User: The target is a DUF6973 domain-containing protein from Flavobacteriaceae.
Target sequence: MQHLPFILPTYRATKSCMIVSTANFGRAHYKNGPANAFRHAYWNYAIAKACEKYSTNTKKIVSWTKDITDWHEFAFPNRELAKVMDCHNNLVGLVTYQEQSFSTSEEAINYFLELAENSVKIKHSNETKNLKYSLVHITASDER
Starting minibinder: MTRRERRRMLRRIGARYLRAMIRIFHTQRYGPGSTSSDHLSLEEILNDPEELEIELEKFVDALE

Here is the predicted structure of the unmutated complex.
Amino acid sequence: MQHLPFILPTYRATKSCMIVSTANFGRAHYKNGPANAFRHAYWNYAIAKACEKYSTNTKKIVSWTKDITDWHEFAFPNRELAKVMDCHNNLVGLVTYQEQSFSTSEEAINYFLELAENSVKIKHSNETKNLKYSLVHITASDER
Amino acid sequence: MTRRERRRMLRRIGARYLRAMIRIFHTQRYGPGSTSSDHLSLEEILNDPEELEIELEKFVDALE
């Protein structure tokens, strides 16, 4: 019952994340490249930040954010490597929320834009193992 | 309130939000108006009672 207040901020953060992602990347964030990596990481950060209006319990916020973004990844499937990419980038966003302090949302966005620019291309699921602080992608920005 | 009664209430509340969450998450994953042989369209999901029941159970698990 502790997560009911988080539904509305999650919905709003998801909408805002799509707006921010489209403003920076057009439609490229719907593919499996660095722009998609940005969207997933920023999305998790944005959900968690939005939930702070309704709770001061950081562990509860992180638990909710992980549960709801996991639900998204399992409810709307993609090929296996893309799902591994998405779950990894979700986790990077959550780690950033827990470990970094930004004065503004613009600072957070710029941080994730730089991570996306330096995103690591992977070909196999086991390549995410040592990339706790790096985003990953599977396709070049000009293919899907 | 028993655990069973609490879960029944969460299912009722969750069902109110489920379709809206499906719409925005589907759009986020696949883009607005997406159709493809690789996934169900938004309309196909929203009109499939068995799929909705599966997703409601997962959503309620997150609410608990």

Model: All the structures and outcomes here are computed predictions, not experimental measurements.

User: What does A62->V do in the binder's third helix?

Model: The mutant is predicted to bind more tightly and becomes the best design so far. Alanine offers only a backbone hydrogen bond to target H3. Valine keeps it and also packs against target W64, D67 and I68, probably filling space that a methyl group leaves empty.

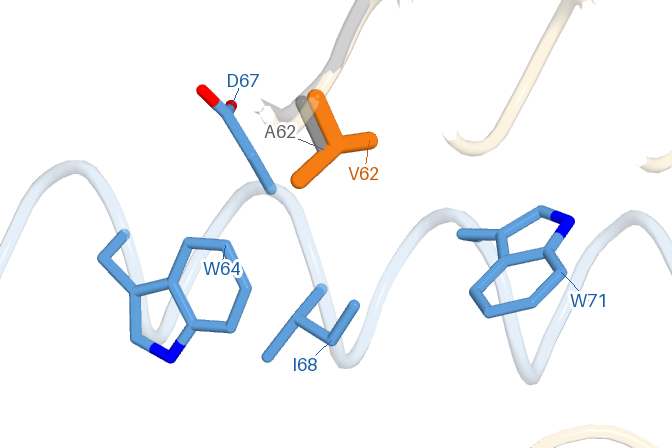
A62->V beside target W64, D67, I68 and W71, with the old side chain gray, the new one orange and target residues blue. Throughout, dashed lines are the polar contacts of just the one model drawn; the description keeps to bonds found in a majority of the models.

User: What about M9->F, in the first helix?

Model: Predicted binding is about the same, so M9 stays. Methionine rests against target M1, whereas phenylalanine only grazes target L4. That contact with the target's N-terminus seems to matter little.

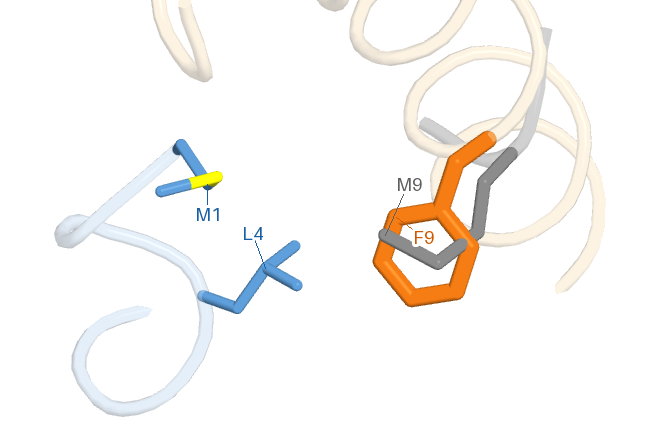
M9->F near target M1 and L4.

User: And L63->Q, near the binder's C-terminus?

Model: The modelled interaction gets much weaker, and the edit is dropped. Leucine sits against target L4, I7 and W64, a hydrophobic patch that likely suits a polar amide poorly. The mutant cannot be placed reliably, so its contacts are unknown.

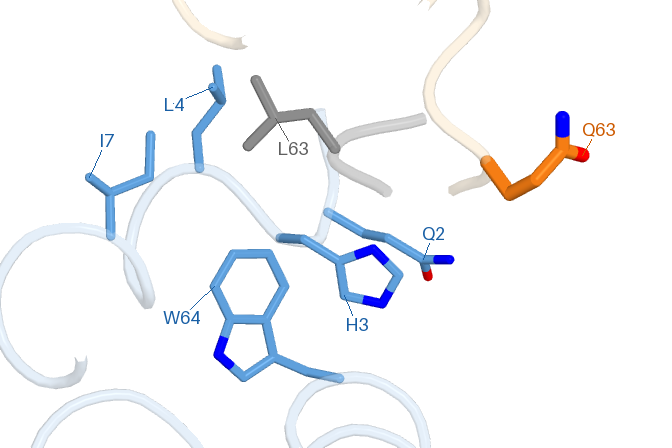
L63->Q, overlaid on the earlier design's pose, near target H3, L4, I7 and W64.

User: How does M21->Y fare, in the first helix?

Model: It is predicted to bind more tightly, and joins V62 in the best design so far. Methionine touches target Y11 and W71. Tyrosine keeps both, adds target I7, T10 and I68, and hydrogen bonds to the backbone of I7. The ring may fit better between these target helices, though the contacts alone cannot show which addition matters.

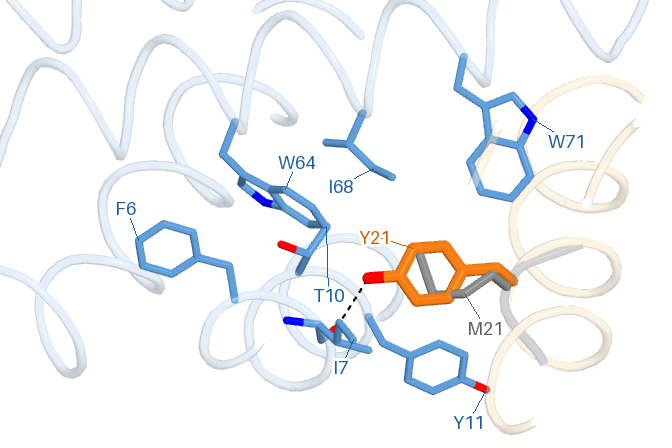
M21->Y among target I7, T10, Y11, I68 and W71.

User: What happens with I22->E, next door?

Model: This mutant is predicted to bind far more weakly, so I22 stays. Isoleucine lies against target F76, and glutamate yields no dependable model of the complex. A plausible reason is the cost of stripping water from a charged group beside a nonpolar ring.

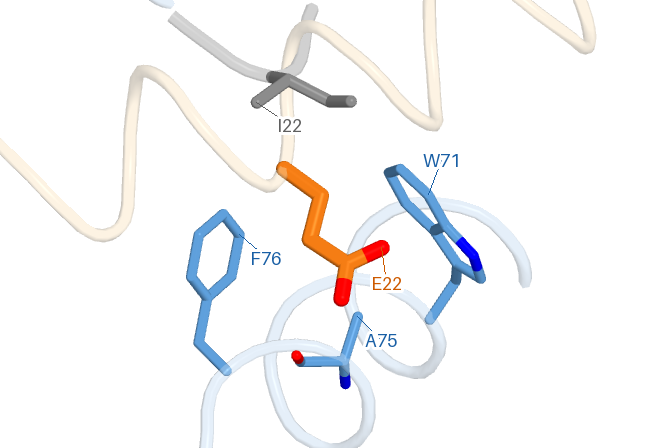
I22->E near target W71, A75 and F76.

User: And I24->Y, on the same helix?

Model: The modelled interaction weakens sharply, and isoleucine is retained. Both side chains touch target Y11, T14 and K15, but elsewhere binder F25 loses its backbone hydrogen bond to target H72, and binder E55 its bond to target W71. The larger ring may push the binder out of its best fit.

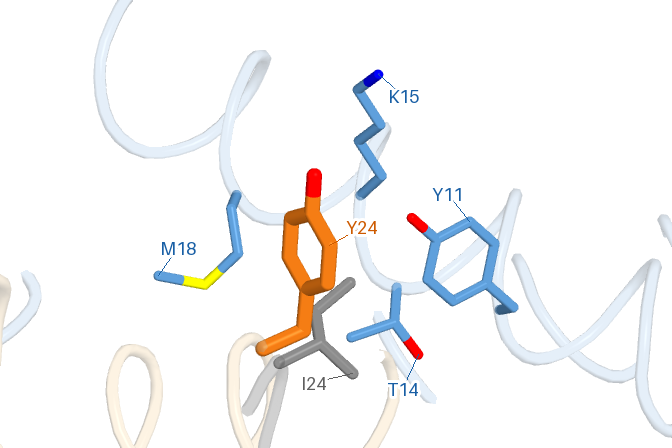
I24->Y beside target Y11, T14, K15 and M18.

User: What does Y21->F/Q28->F give?

Model: Predicted binding hardly changes, and the pair is not adopted. F21 gives up the hydrogen bond to target I7 and the contact with target I68. F28 keeps glutamine's contacts with target M18, R39 and W43, replaces a hydrogen bond to H72 with packing, and also reaches T14 and H40. The edits may offset each other, or both may be neutral.

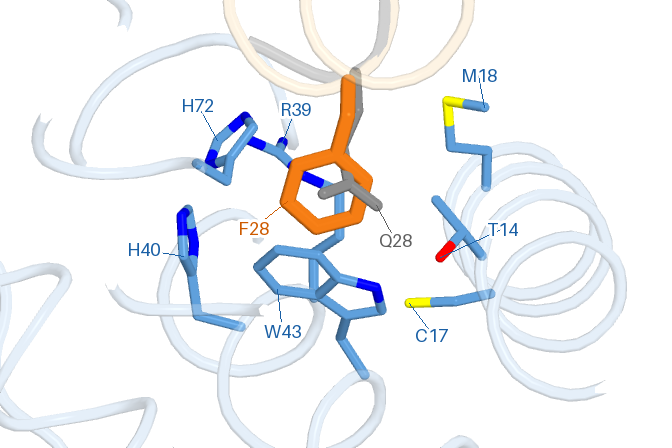
Q28->F among target T14, M18, R39, H40, W43 and H72.

User: How about Y17->N/R29->S, both in the first helix?

Model: The modelled interaction is about as strong as before, so neither edit is kept. Asparagine touches target I7, as tyrosine does. Serine loses arginine's packing on target H72 and F76 and its salt bridges to E73 and D86, making only a hydrogen bond to H72. Those salt bridges appear dispensable, perhaps because water competes for the charges.

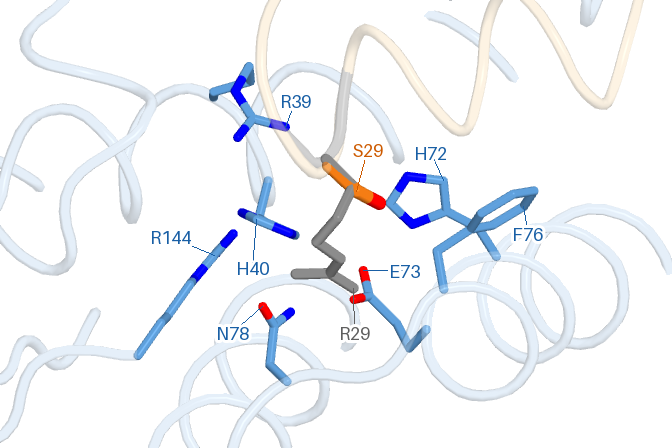
R29->S near target H72, E73, F76 and N78.

User: And R29->Y?

Model: The mutant is predicted to bind much more weakly, and arginine stays. Tyrosine packs against target H72, E73, F76 and N78 and hydrogen bonds to N78, while binder I22 loses touch with F76. Since serine also lacks the salt bridges, their loss is an unlikely explanation. A rigid ring may fit awkwardly against this target loop.

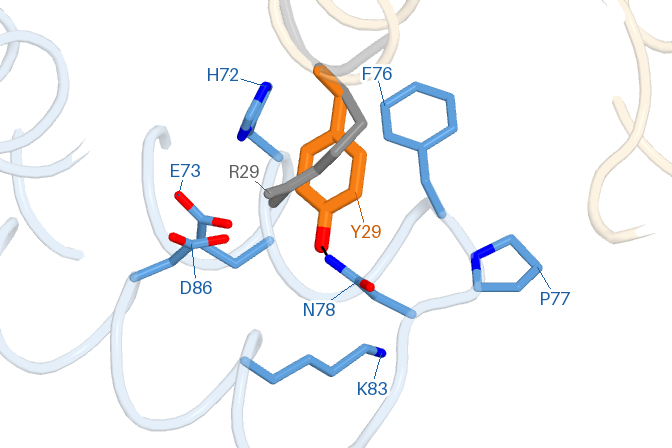
R29->Y near target H72, E73, F76, N78 and D86.

User: What comes of Q28->F/E55->L?

Model: The modelled interaction gets stronger, and both edits enter the best design so far. F28 exchanges glutamine's hydrogen bond to target H72 for broader packing, against target T14, C17, M18, R39, H40, W43 and H72. In the third helix, E55 hydrogen bonds to target W71; L55 does so through its backbone and packs on target F74 and A75. Binder I54 and K58 now meet F74 too. Added hydrophobic packing probably helps, but neither edit appears alone, so the credit cannot be divided.

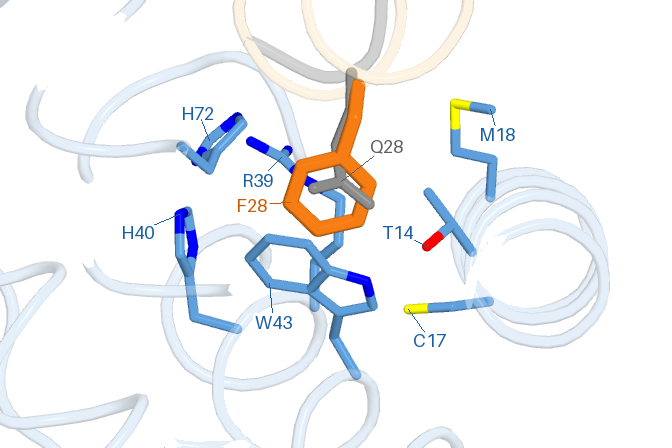
Q28->F among target T14, C17, M18, R39, H40, W43 and H72.

User: What about T27->I/F28->M?

Model: Predicted binding becomes far weaker, and the pair is discarded. T27 touches target M18 and makes a backbone hydrogen bond to target Y30, while F28 occupies the pocket around target W43. The mutant's placement is too uncertain to give new contacts, and either edit could be responsible.

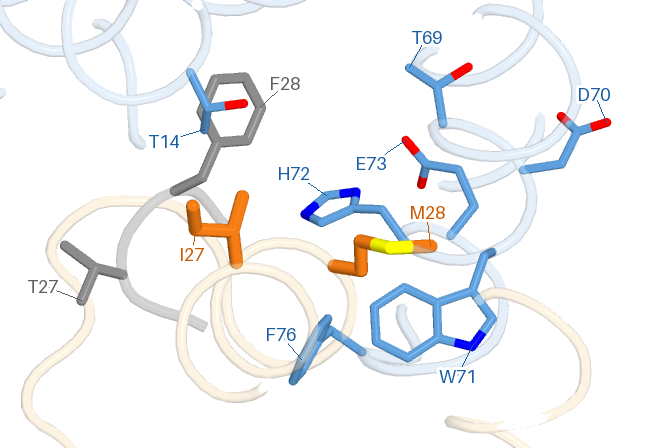
T27->I/F28->M, overlaid on the earlier design's pose, with target T14, W71, H72 and F76.

User: And F25->K, in the first helix?

Model: It is predicted to bind much more weakly, so F25 remains. Phenylalanine nestles among target T14, W43, I68, W71, H72 and F76. With lysine, no trustworthy arrangement emerges. Losing the ring and bringing a charge into this largely aromatic pocket are both likely to be costly.

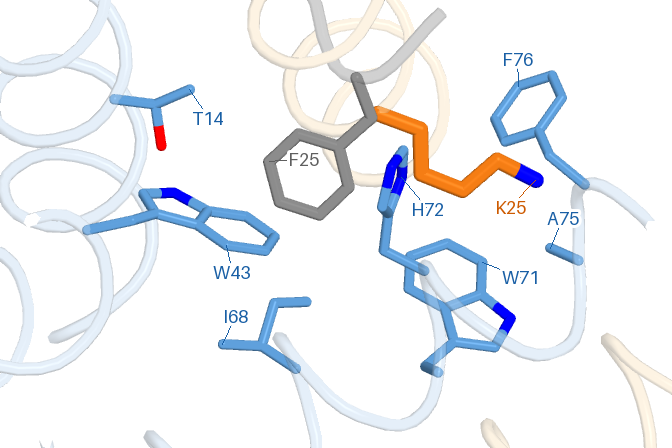
F25->K among target T14, W43, I68, W71, H72 and F76.

User: How does Y21->W do?

Model: The modelled interaction gets far weaker, and tyrosine is kept. Tryptophan still touches target I7, T10, I68 and W71 and adds Y11, but the hydrogen bond to I7 goes, as does binder L18's contact with W71. Phenylalanine also lacks that bond without a similar drop, so excess bulk is the likelier cause.

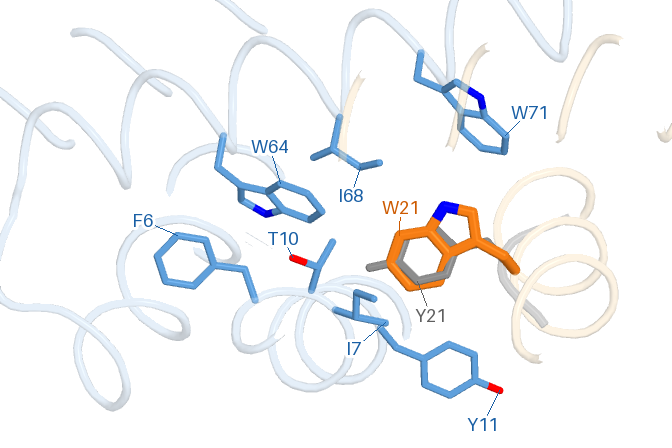
Y21->W among target I7, T10, Y11, I68 and W71.

User: What does Y17->L/Y21->M do?

Model: Predicted binding stays roughly level, and the best design so far is unchanged. L17 keeps the contact with target I7. M21 loses tyrosine's hydrogen bond and touches only target W71, while binder F59 picks up I7. The contacts do not settle why tyrosine's earlier advantage is not seen here; the other edits may compensate.

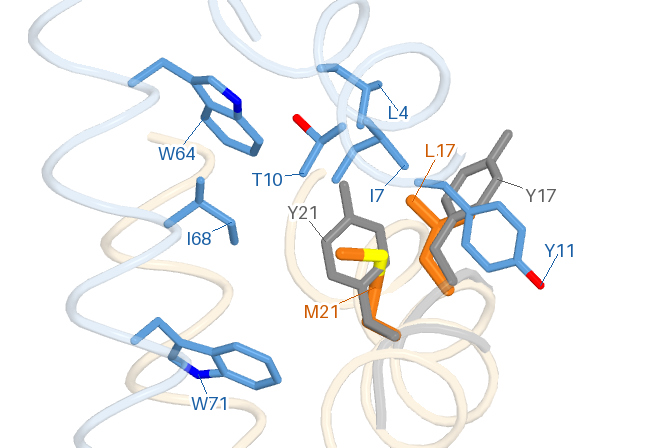
Y17->L/Y21->M near target I7, T10, I68 and W71.

User: And F25->Y/V62->L?

Model: This pair is predicted to bind far more weakly and is set aside. Y25 hydrogen bonds to the backbone of target I68, but loses target T14 and the backbone bond to H72. L62 keeps target D67 and W71 while losing H3, W64 and I68. The binder shifts as a whole, suggesting that at least one of these sites has no room for a larger side chain.

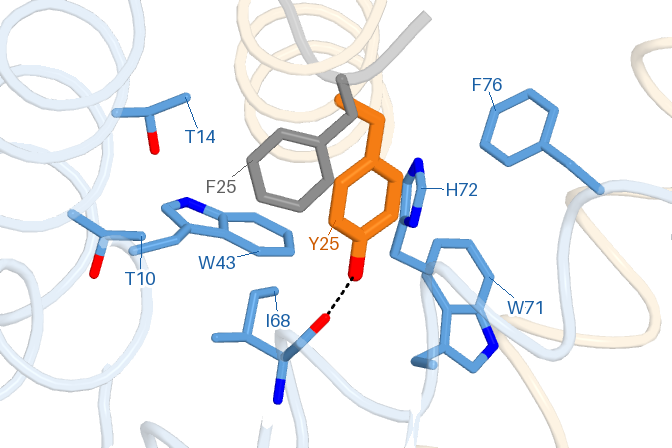
F25->Y among target T14, W43, I68, W71, H72 and F76.

User: What about A20->W/R29->Q, both in the first helix?

Model: The modelled interaction is essentially unchanged, so neither is carried forward. Alanine only brushes target Y11, whereas tryptophan hydrogen bonds to it and packs on both Y11 and L8. In the best design so far, R29 hydrogen bonds to target N78 and lies near the like charge of target R39. Glutamine removes that charge, keeps target H72 and F76, and bonds to the F76 backbone instead. None of this brings a net gain.

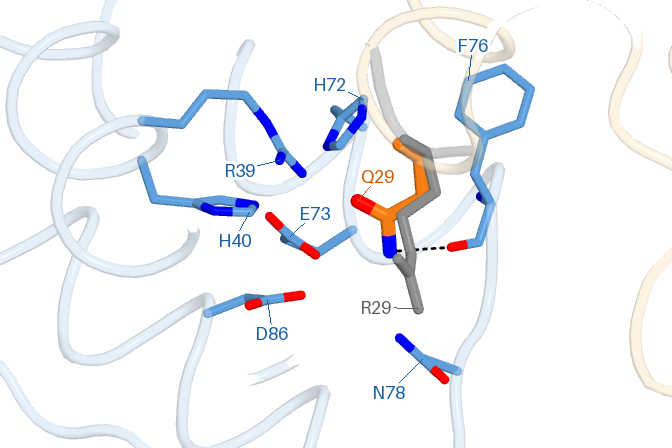
R29->Q near target R39, H72, F76 and N78.

User: And Y21->F by itself?

Model: It is predicted to bind about equally well, and Y21 stays. Phenylalanine keeps the packing on target I7, T10, I68 and W71 and adds Y11. Removing the hydroxyl removes the hydrogen bond to I7, which therefore seems to contribute little.

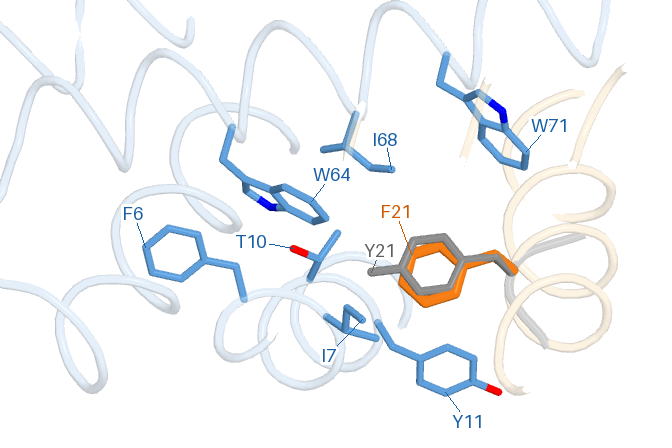
Y21->F among target I7, T10, Y11, I68 and W71.

User: What happens with A20->M?

Model: Predicted binding is much the same, so alanine remains. Methionine turns a glancing contact with target Y11 into packing on L8 and Y11, while binder L63 loses target L4. As with tryptophan, covering this surface appears to add little.

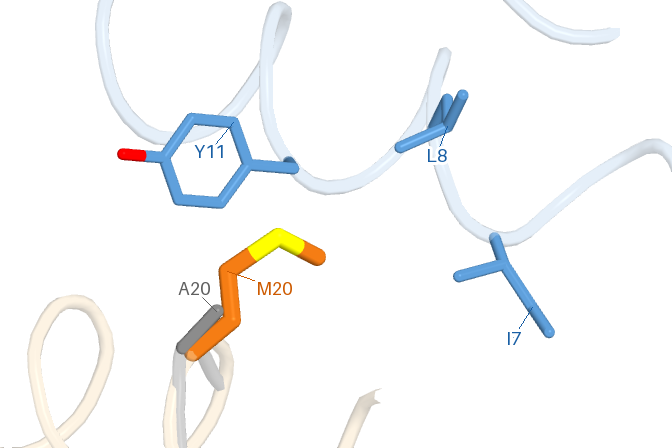
A20->M beside target I7, L8 and Y11.

User: And Y17->K?

Model: The modelled interaction holds steady, and the edit is not kept. Lysine touches target I7 just as tyrosine does, presumably through its hydrocarbon stem, with the charge left in water.

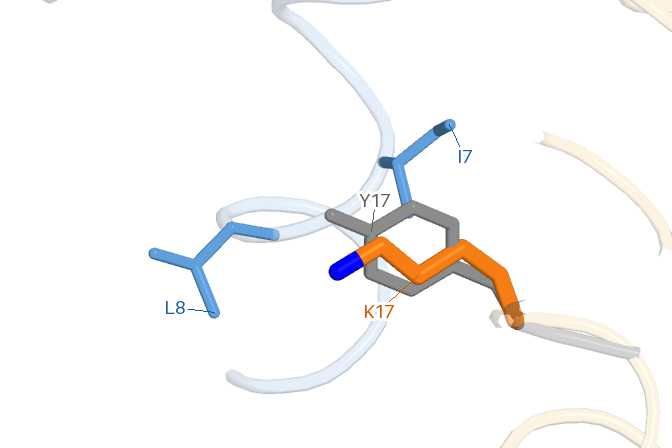
Y17->K beside target I7 and L8.

User: Which design is best overall, and what does this target want from a binder?

Model: The best carries M21->Y/Q28->F/E55->L/A62->V and is predicted to bind far more tightly than the start, with a confidently modelled interface.
Final sequence: MTRRERRRMLRRIGARYLRAYIRIFHTFRYGPGSTSSDHLSLEEILNDPEELEILLEKFVDVLE

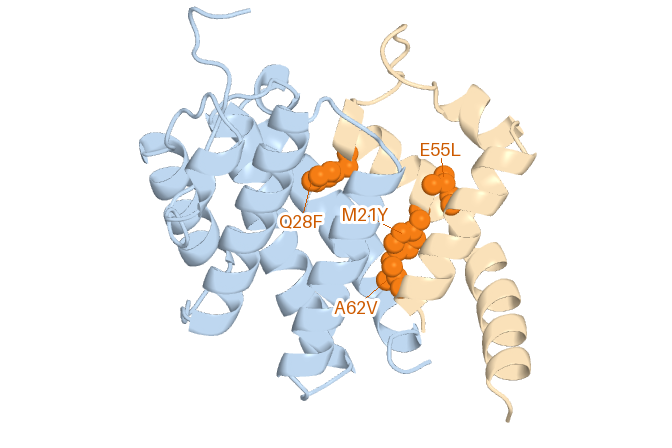
The final complex, with the target pale blue, the binder pale orange and side chains that differ from the start as orange spheres.

The predictions favor closely fitted hydrophobic side chains on the binder's first and third helices. On the first, they favor phenylalanine at 25 in the pocket lined by target W43, W71, H72 and F76, with isoleucine at 22 against target F76 and at 24 against target Y11 and T14. Position 21, between target I7 and W71, suits tyrosine or phenylalanine, though methionine is tolerated alongside L17.

On the third helix, they favor valine at 62 against target W64 and I68, and leucine at 63 against target L4, I7 and W64. Phenylalanine at 28, beside target M18 and W43, and leucine at 55, on target F74 and A75, are favored as a pair.

Binder positions 9, 17 and 20 look permissive, and 29 accepts arginine or, in paired edits, serine or glutamine. The predictions argue against charge at 22 or 25, glutamine at 63, tryptophan at 21, and tyrosine at 24 or 29, as well as T27->I/F28->M and F25->Y/V62->L. In these models, a good nonpolar fit appears to matter more than extra bulk, hydrogen bonds or salt bridges.